# Side-chain replacements in a minibinder against a bacterial EthD domain-containing protein

The starting design was an 86-residue minibinder that laid its second and third helices against a bacterial EthD domain-containing protein.

Target sequence: MILVTVMYPAGEAFDTDYYLKTHMPLVKDRWGPLGLKSAQAIKGVAKPDGSAPDYQMTALLTFGSMEDFKAAGKAHGKEIFADIPNFTKAQAVVQINDVVF

Starting binder sequence: SEKLFEKLFDEEFEELAEEYKSQGKEEYVEVLEDYKDVLRMVIFKLVKKDLAASSLSFSSISSSSLRSKVRSYVRKLSKMLVAAFP

In silico complex, binder last:
């Protein structure tokens, strides 16, 4: 089981309503049939010392396998990528993680 | 101009693709070529937003400033794409 983290740095404008009402539903609709097991979004609040978070928004996308993620990307990755300018110009940091706990 | 944007995008895209080829990263080049048209569209939209925020347009921005913006987006977004879709 893998977890894809899509982390949007703080500092740029981010249209949270569009992201939650349009972008994330698009992701679920397109990738849900292709092995996406869960999709969560977490909003950056603060670091423990109260200072500003490094990431204002993070998507947590769980796939059954790396193979499922690659197939999902091939099928709909362009459409999902093309939607990003509608909610932010922040450039996401993307990382693929094993779930080990 | 928008025509200048298209030219600068193609030049910066080709430069990056050649860099990956020279590093033996042909798989990255394949991802970039597959995404080229959508990458152009996304970068066009992002540059347009940047210009509007500075009260500029494609017709009023200098060629060197436009190249700098295009180069930055091509490199940053391409890096994200090849990391995400190997």
């Amino acid at each position: 089981m893998i977890l894809v983290t899509v982390m949007y740095p703080a500092g740029e404008a981010f249209d949270t309503d569009y992201y939650l009402k349009t972008h994330m539903p698009l992701v679920k609709d397109r990738w849900g049939p292709l092995g996406l097991k869960s999709a969560q979004a977490i909003k950056g609040v603060a670091k423990p010392d109260g200072s500003a978070p490094d990431y204002q928004m993070t998507a947590l996308l769980t796939f059954g396998s790396m193979e499922d993620f690659k197939a999902a990307g091939k099928a709909h990755g362009k459409e999902i990528f093309a939607d990003i300018p509608n909610f932010t110009k922040a450039q996401a940091v993307v990382q693929i993680n094993d779930v080990v706990f | 101009s928008e025509k200048l944007f298209e030219k600068l995008f193609d030049e910066e895209f080709e430069e990056l693709a050649e860099e990956y080829k020279s590093q033996g990263k042909e798989e990255y080049v394949e991802v970039l070529e597959d995404y080229k048209d959508v990458l152009r569209m996304v970068i066009f939209k992002l540059v347009k937003k940047d210009l509007a925020a500075s009260s500029l347009s494609f017709s009023s921005i200098s060629s060197s400033s436009l190249r700098s913006k295009v180069r930055s987006y091509v490199r940053k977004l391409s890096k994200m794409l090849v990391a995400a879709f190997p």

Binder helix 2 ran along the target's helical stretch from Gly77 to Pro85, presenting Tyr35, Val38, Leu39, Val42 and Leu46. Salt bridges flanked this row, joining binder Asp34 to target Lys78 and binder Asp50 to target Lys89. Binder helix 3 touched target Phe81 and extended over Gln91, Ala92 and Val94.

All structures and outcomes here were predicted by a model, and none was measured. Each mutant was compared with the parent sequence, meaning the best design at that point.

## Aspartate 34 to histidine

In binder helix 2, Asp34 made a salt bridge and a backbone hydrogen bond with target Lys78. Its replacement by histidine was computed to be unfavorable. His34 kept the hydrogen bond and rested against the lysine, but a mostly neutral ring probably could not make up for the lost charge pair.

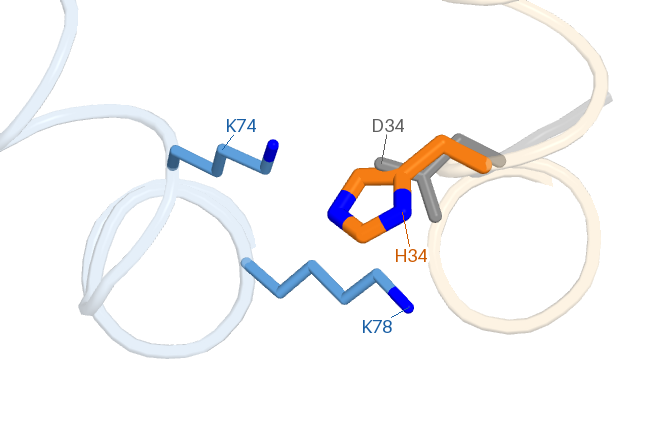
Aspartate 34 (gray) to histidine (orange) on the binder, with target Lys74 and Lys78 in blue. Throughout, dashed lines are the polar contacts of just the one model drawn; a bond that most other predictions lack is treated as absent in the text.

## Valine 42 to glutamate

Binder Val42, further along helix 2, sat against target Phe81, Ala82 and Pro85. Glutamate here was predicted to be very harmful. The mutant could not be placed on the target with confidence, so its contacts were unknown. The cost of burying a charge against three nonpolar residues was a likely cause.

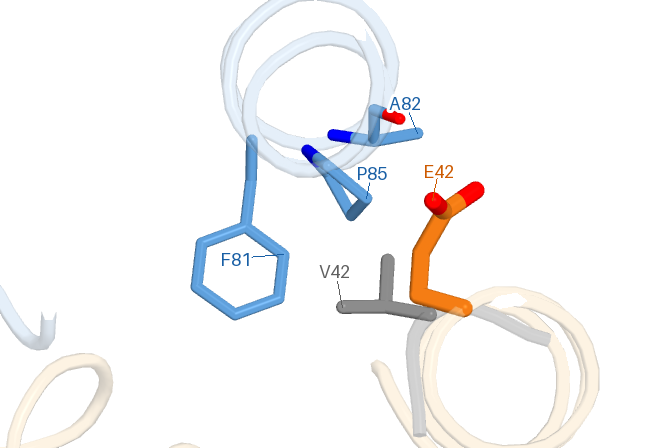
Valine 42 to glutamate, shown with target Phe81, Ala82 and Pro85.

## Aspartate 34 to isoleucine

Isoleucine took the place of binder Asp34, the charged partner of target Lys78. This was expected to reduce affinity sharply. Only the backbone hydrogen bond survived at that position, although binder Pro86 gained a contact with target Ile96. Isoleucine offered neither the salt bridge nor histidine's packing, which may explain the larger penalty.

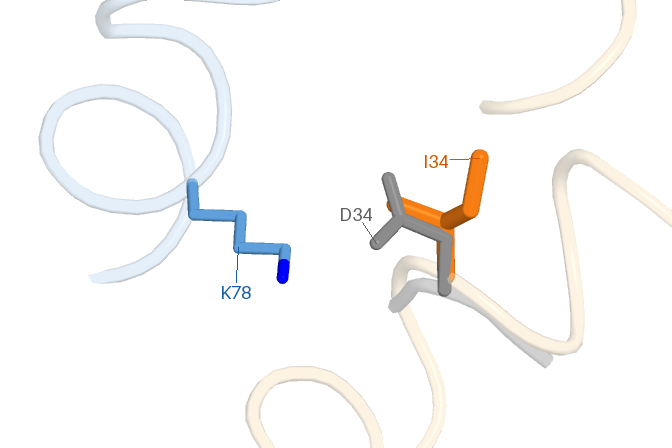
Aspartate 34 to isoleucine, beside target Lys78.

## Valine 42 to leucine

This mutant lengthened binder Val42 to leucine where it met target Phe81, Ala82 and Pro85. The replacement was computed to be strongly unfavorable. Leu42 no longer touched Ala82, binder Val38 came off target Phe81, and binder Lys49 lost its hydrogen bond to the backbone of target Pro85. The longer side chain seemed to disturb the seating of the helix.

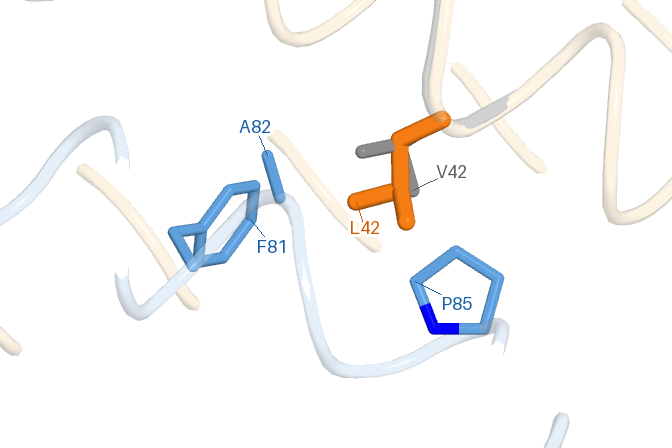
Valine 42 to leucine, with target Phe81, Ala82 and Pro85.

## Valine 42 to tryptophan

Binder Val42, on the same patch of target Phe81, Ala82 and Pro85, was next exchanged for tryptophan. A large reduction in affinity was expected. The ring reached target Ile84 in place of Ala82, and binder Pro86 touched target Ile96, but binder Leu46 and Lys49 both lost hold of target Pro85. As with leucine, added bulk apparently displaced neighboring contacts.

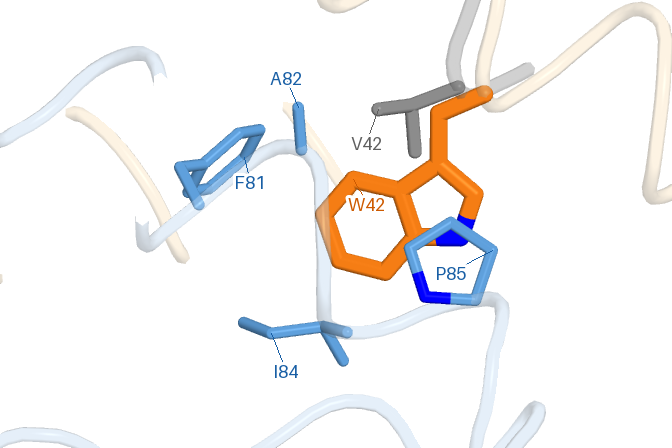
Valine 42 to tryptophan, with target Phe81, Ala82, Ile84 and Pro85.

## Lysine 76 to glycine

In binder helix 3, Lys76 lay against target Gln91. Replacing it with glycine was predicted to be helpful, and this mutant became the parent sequence. Gly76 only grazed Gln91, so no new contact accounted for the gain. Removing the side chain may have let the helix settle more comfortably beside the target loop.

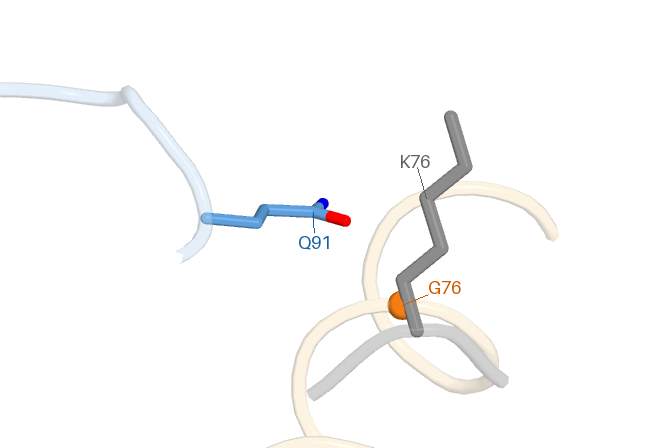
Lysine 76 to glycine, next to target Gln91.

## Glycine 76 to threonine

The binder's new Gly76, scarcely in contact with target Gln91, was changed to threonine. The result was computed to be unfavorable, and glycine stayed. Thr76 packed against Gln91 and hydrogen-bonded to it, and binder Leu77 gained a contact with the same residue. These additions did not explain the decline, though a branched side chain might have crowded the approach to the loop.

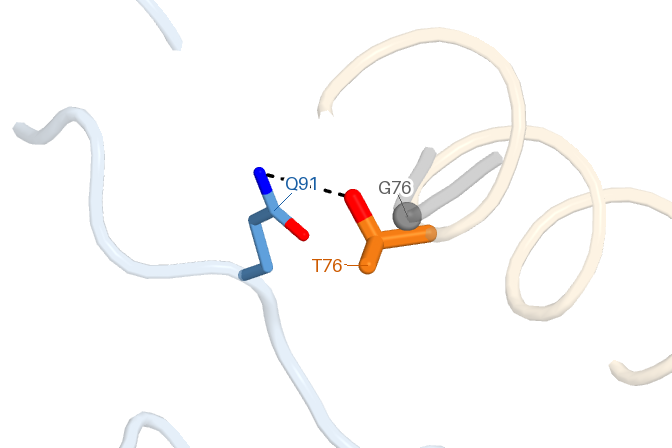
Glycine 76 to threonine, with target Gln91.

## Leucine 39 to lysine

Leu39 in binder helix 2 rested on target Phe81. A lysine at this position was expected to reduce affinity greatly. Lys39 still touched the ring, so the trouble was probably chemical: a charged group had entered the nonpolar cluster around Phe81, where it would have been poorly hydrated.

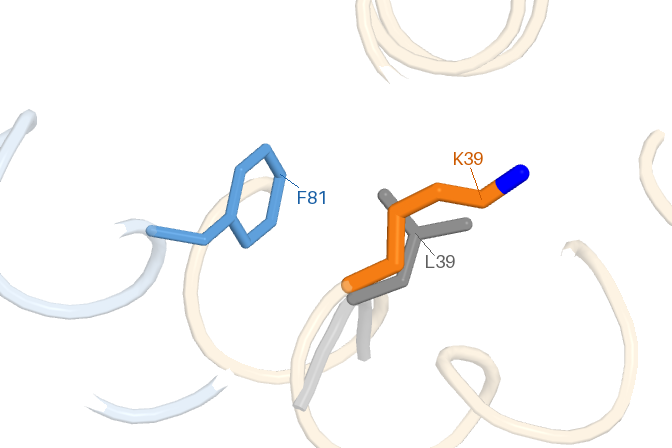
Leucine 39 to lysine, beside target Phe81.

## Methionine 80 to isoleucine

In the parent sequence, Met80 of helix 3 spanned target Phe81 and Ala92. Isoleucine in its place was predicted to be harmful. Ile80 touched target Gln91 and Ala92 but missed Phe81, and binder Phe85 lost target Gly73. The shorter, branched side chain apparently lacked methionine's reach.

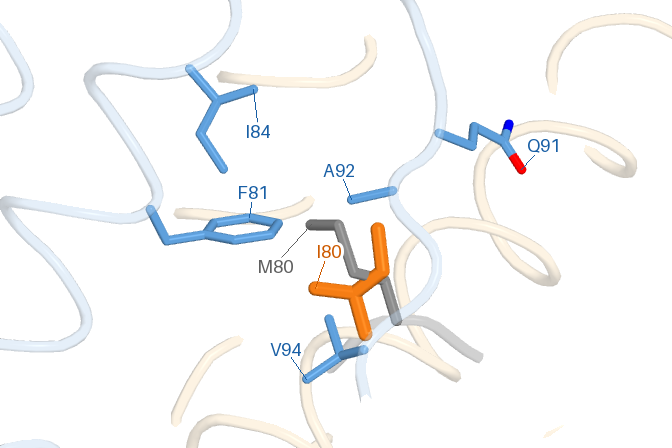
Methionine 80 to isoleucine, among target Phe81, Ile84, Gln91, Ala92 and Val94.

## Leucine 81 to tryptophan

Binder Leu81, in helix 3, touched only target Phe81. Its replacement by tryptophan was predicted to be harmless but of no clear benefit, and was not carried forward. Trp81 reached target Trp31, Gly77, Ile80, Phe81 and Ile84, and hydrogen-bonded to the Gly77 backbone.

Nearby, binder Met80 gained target Gln91, binder Ala84 traded target Val94 for a backbone hydrogen bond to Lys70, and binder Phe85 moved from target Gly77 to Phe69. The broader footprint may have been offset by this rearrangement.

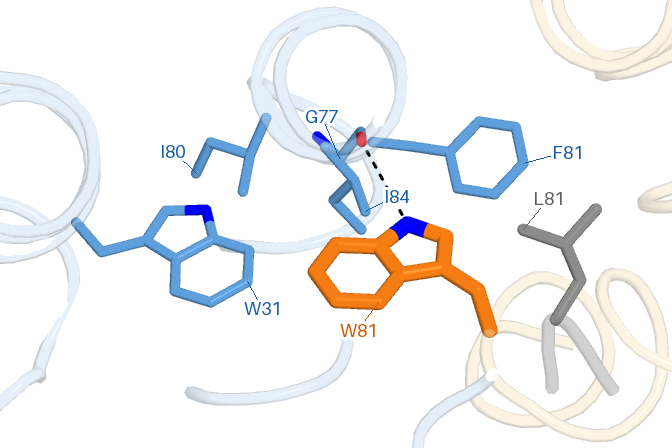
Leucine 81 to tryptophan, with target Trp31, Gly77, Ile80, Phe81 and Ile84.

## Leucine 81 to tyrosine

Tyrosine then replaced binder Leu81 against target Phe81. This mutant was computed to be highly unfavorable. Tyr81 kept that contact and added none, while binder Tyr35, Ala84 and Phe85 lost target Phe81, Val94 and Gly77, respectively. The ring seemed to unsettle its neighbors without the compensation that tryptophan had supplied.

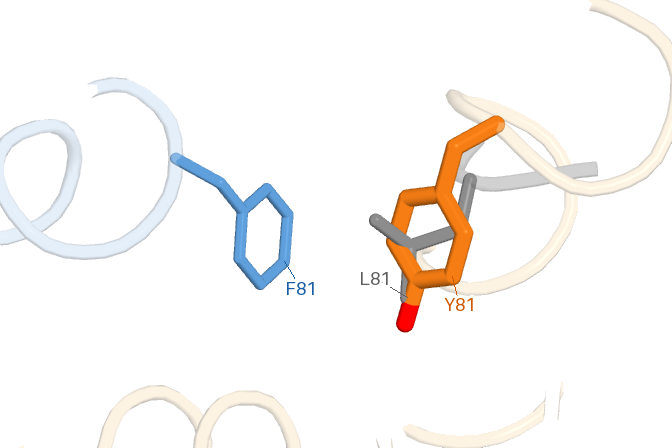
Leucine 81 to tyrosine, next to target Phe81.

## Alanine 84 to lysine

Near the end of binder helix 3, Ala84 touched Val94 on a target strand. Lysine here was expected to leave affinity about unchanged, and the parent sequence was retained. Lys84 lay against target Phe69 instead, while binder Met80 lost target Phe81 and binder Phe85 lost target Gly73 and Gly77. The contacts did not show why those losses were tolerated.

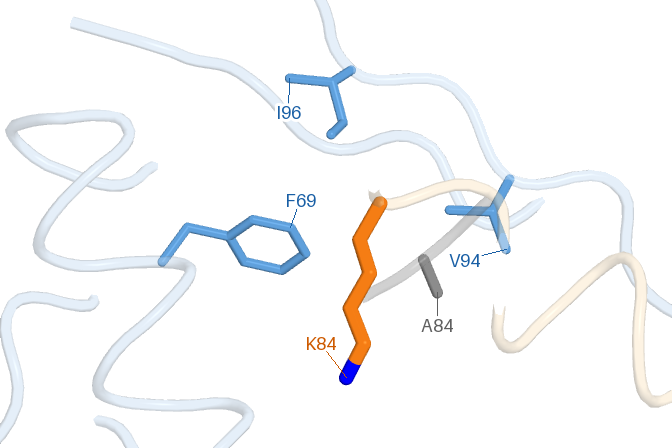
Alanine 84 to lysine, with target Phe69, Val94 and Ile96.

## Glycine 76 to tyrosine

Binder Gly76, which just brushed target Gln91, was enlarged to tyrosine. The replacement was predicted to be severely harmful. Tyr76 lay on Gln91 and hydrogen-bonded to the backbone of target Ala92. However, binder Met80 lost Ala92, binder Ala84 lost target Val94, and binder Phe85 shifted from target Gly77 to Phe69. The ring probably levered the end of helix 3 out of position.

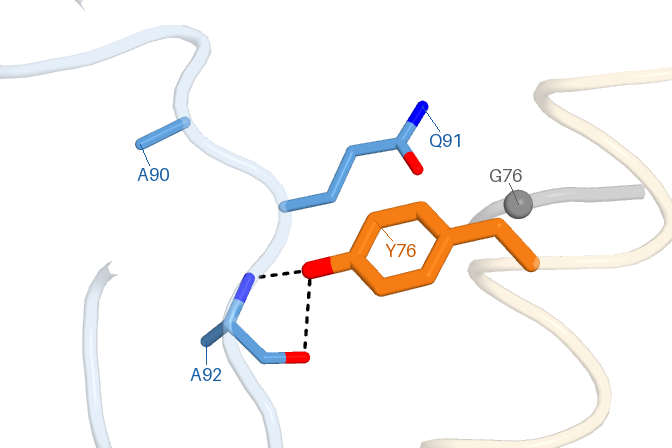
Glycine 76 to tyrosine, alongside target Ala90, Gln91 and Ala92.

## Valine 42 to isoleucine

Isoleucine added one carbon to binder Val42 over target Phe81, Ala82 and Pro85. The addition was computed to be unfavorable. Ile42 kept all of valine's partners, but binder Ala84, on the other helix, lost target Val94. Sharing valine's branching may have made isoleucine less disruptive than leucine, while it still appeared too large.

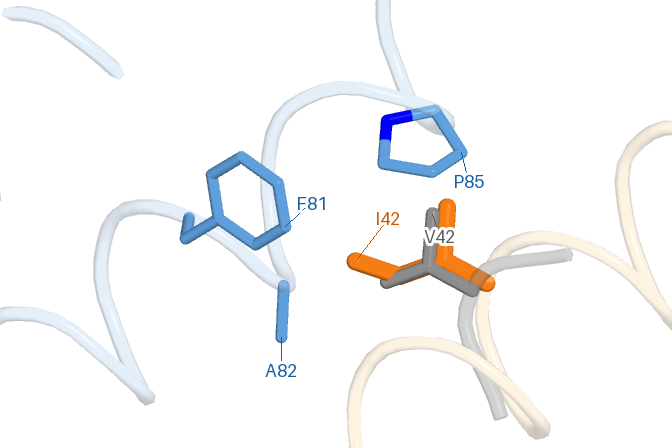
Valine 42 to isoleucine, with target Phe81, Ala82 and Pro85.

## Proline 86 to tyrosine

The binder's terminal residue, Pro86, touched target Ile96 in the parent sequence. Changing it to tyrosine was expected to reduce affinity. Tyr86 found no stable partner, and binder Ala84 and Phe85 let go of target Val94 and Gly77, respectively. Proline's rigidity may have helped hold the tail against the target.

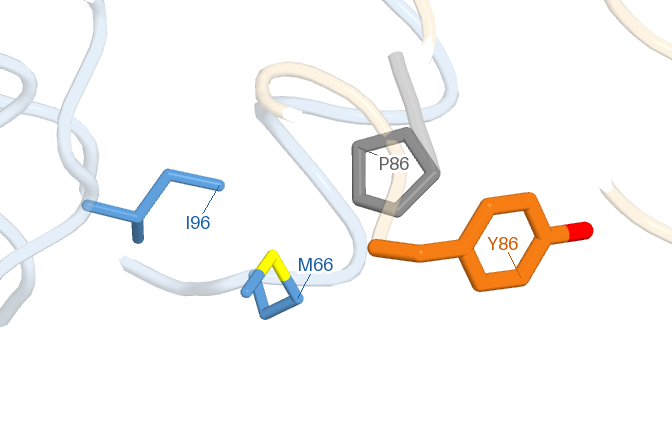
Proline 86 to tyrosine, with target Met66 and Ile96.

## Valine 42 to alanine

This mutant trimmed binder Val42, the neighbor of target Phe81, Ala82 and Pro85, to alanine. It was predicted to be harmless, with no advantage, so valine remained. Ala42 touched only Pro85. Taken with the earlier replacements here, this suggested that the site tolerated spare room much better than extra bulk or charge.

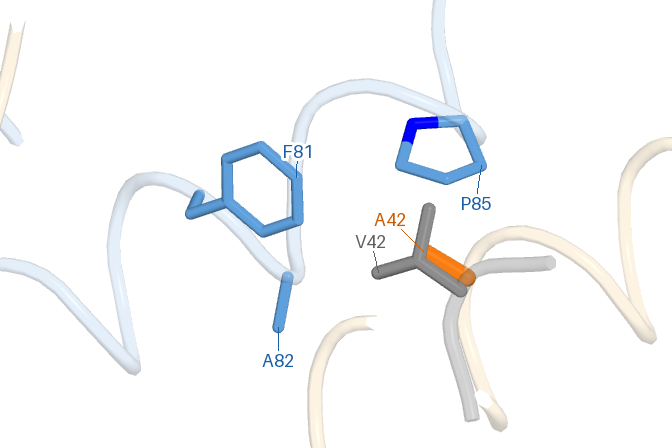
Valine 42 to alanine, with target Phe81, Ala82 and Pro85.

## Valine 70 to isoleucine

Val70 in binder helix 3 had no lasting contact with the target. Isoleucine at this position was computed to be neutral and was not adopted. Ile70 also stayed clear of the interface, which probably explained why a conservative replacement mattered so little.

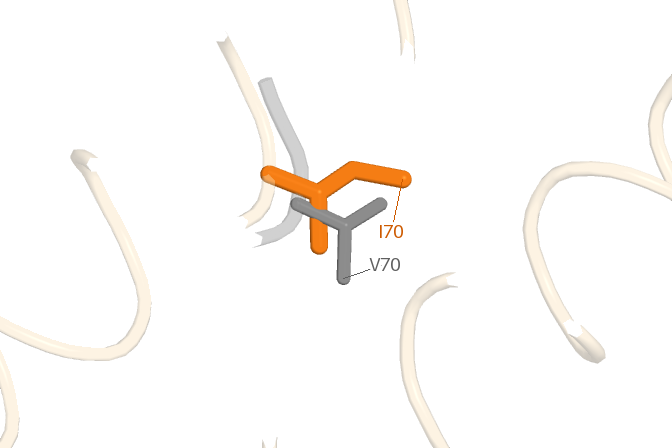
Valine 70 to isoleucine, with no target residue near enough to draw.

## Tyrosine 35 to phenylalanine

Tyr35 in binder helix 2 lay across target Gly77, Lys78 and Phe81. Removing its hydroxyl to give phenylalanine was expected to enhance affinity, and the replacement was carried forward. Phe35 kept the same partners. The ring evidently sufficed for packing, and the hydroxyl may have cost energy to bury without forming a hydrogen bond to the target.

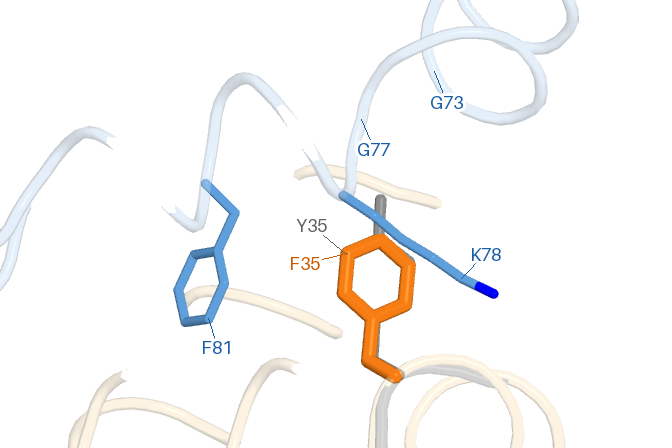
Tyrosine 35 to phenylalanine, with target Gly73, Gly77, Lys78 and Phe81.

## The resulting design

The best design combined lysine 76 to glycine with tyrosine 35 to phenylalanine. It was computed to be far more favorable than the starting design, and its interface was predicted with confidence.

Final binder sequence: SEKLFEKLFDEEFEELAEEYKSQGKEEYVEVLEDFKDVLRMVIFKLVKKDLAASSLSFSSISSSSLRSKVRSYVRGLSKMLVAAFP

Helix 2 retained its original partners. At the binder's far end, Ala83 and Ala84 both touched target Val94, binder Phe85 met target Trp31, Gly73 and Gly77, and binder Pro86 lay against target Met66, Phe69 and Lys70.

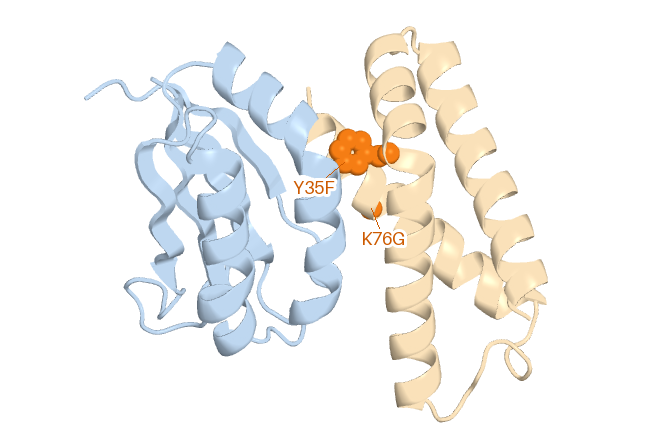
The final complex, with the target in pale blue, the binder in pale orange and the replacements at binder positions 35 and 76 as orange spheres.

## What the predictions favored against this target

The predictions favored a nonpolar cluster around target Phe81, built from binder Phe35, Val38, Leu39, Val42, Leu77, Met80 and Leu81. Within it, they preferred phenylalanine to tyrosine at position 35 and flexible methionine to isoleucine at 80. Position 42 called for a small nonpolar side chain, valine or alanine, and position 81 accepted leucine or tryptophan but not tyrosine.

Around that cluster, they favored aspartate at binder position 34 opposite target Lys78, glycine at 76 beside target Gln91, and proline over tyrosine at 86. The polar contacts of binder Lys49 and Asp50 remained in the final design but were never tested by replacement.

The changes to avoid, by these predictions, were charge at binder positions 39 and 42, added bulk at 42 and 76, and loss of the salt bridge at 34. Extra contacts alone did not raise predicted affinity: both retained replacements removed atoms from the binder.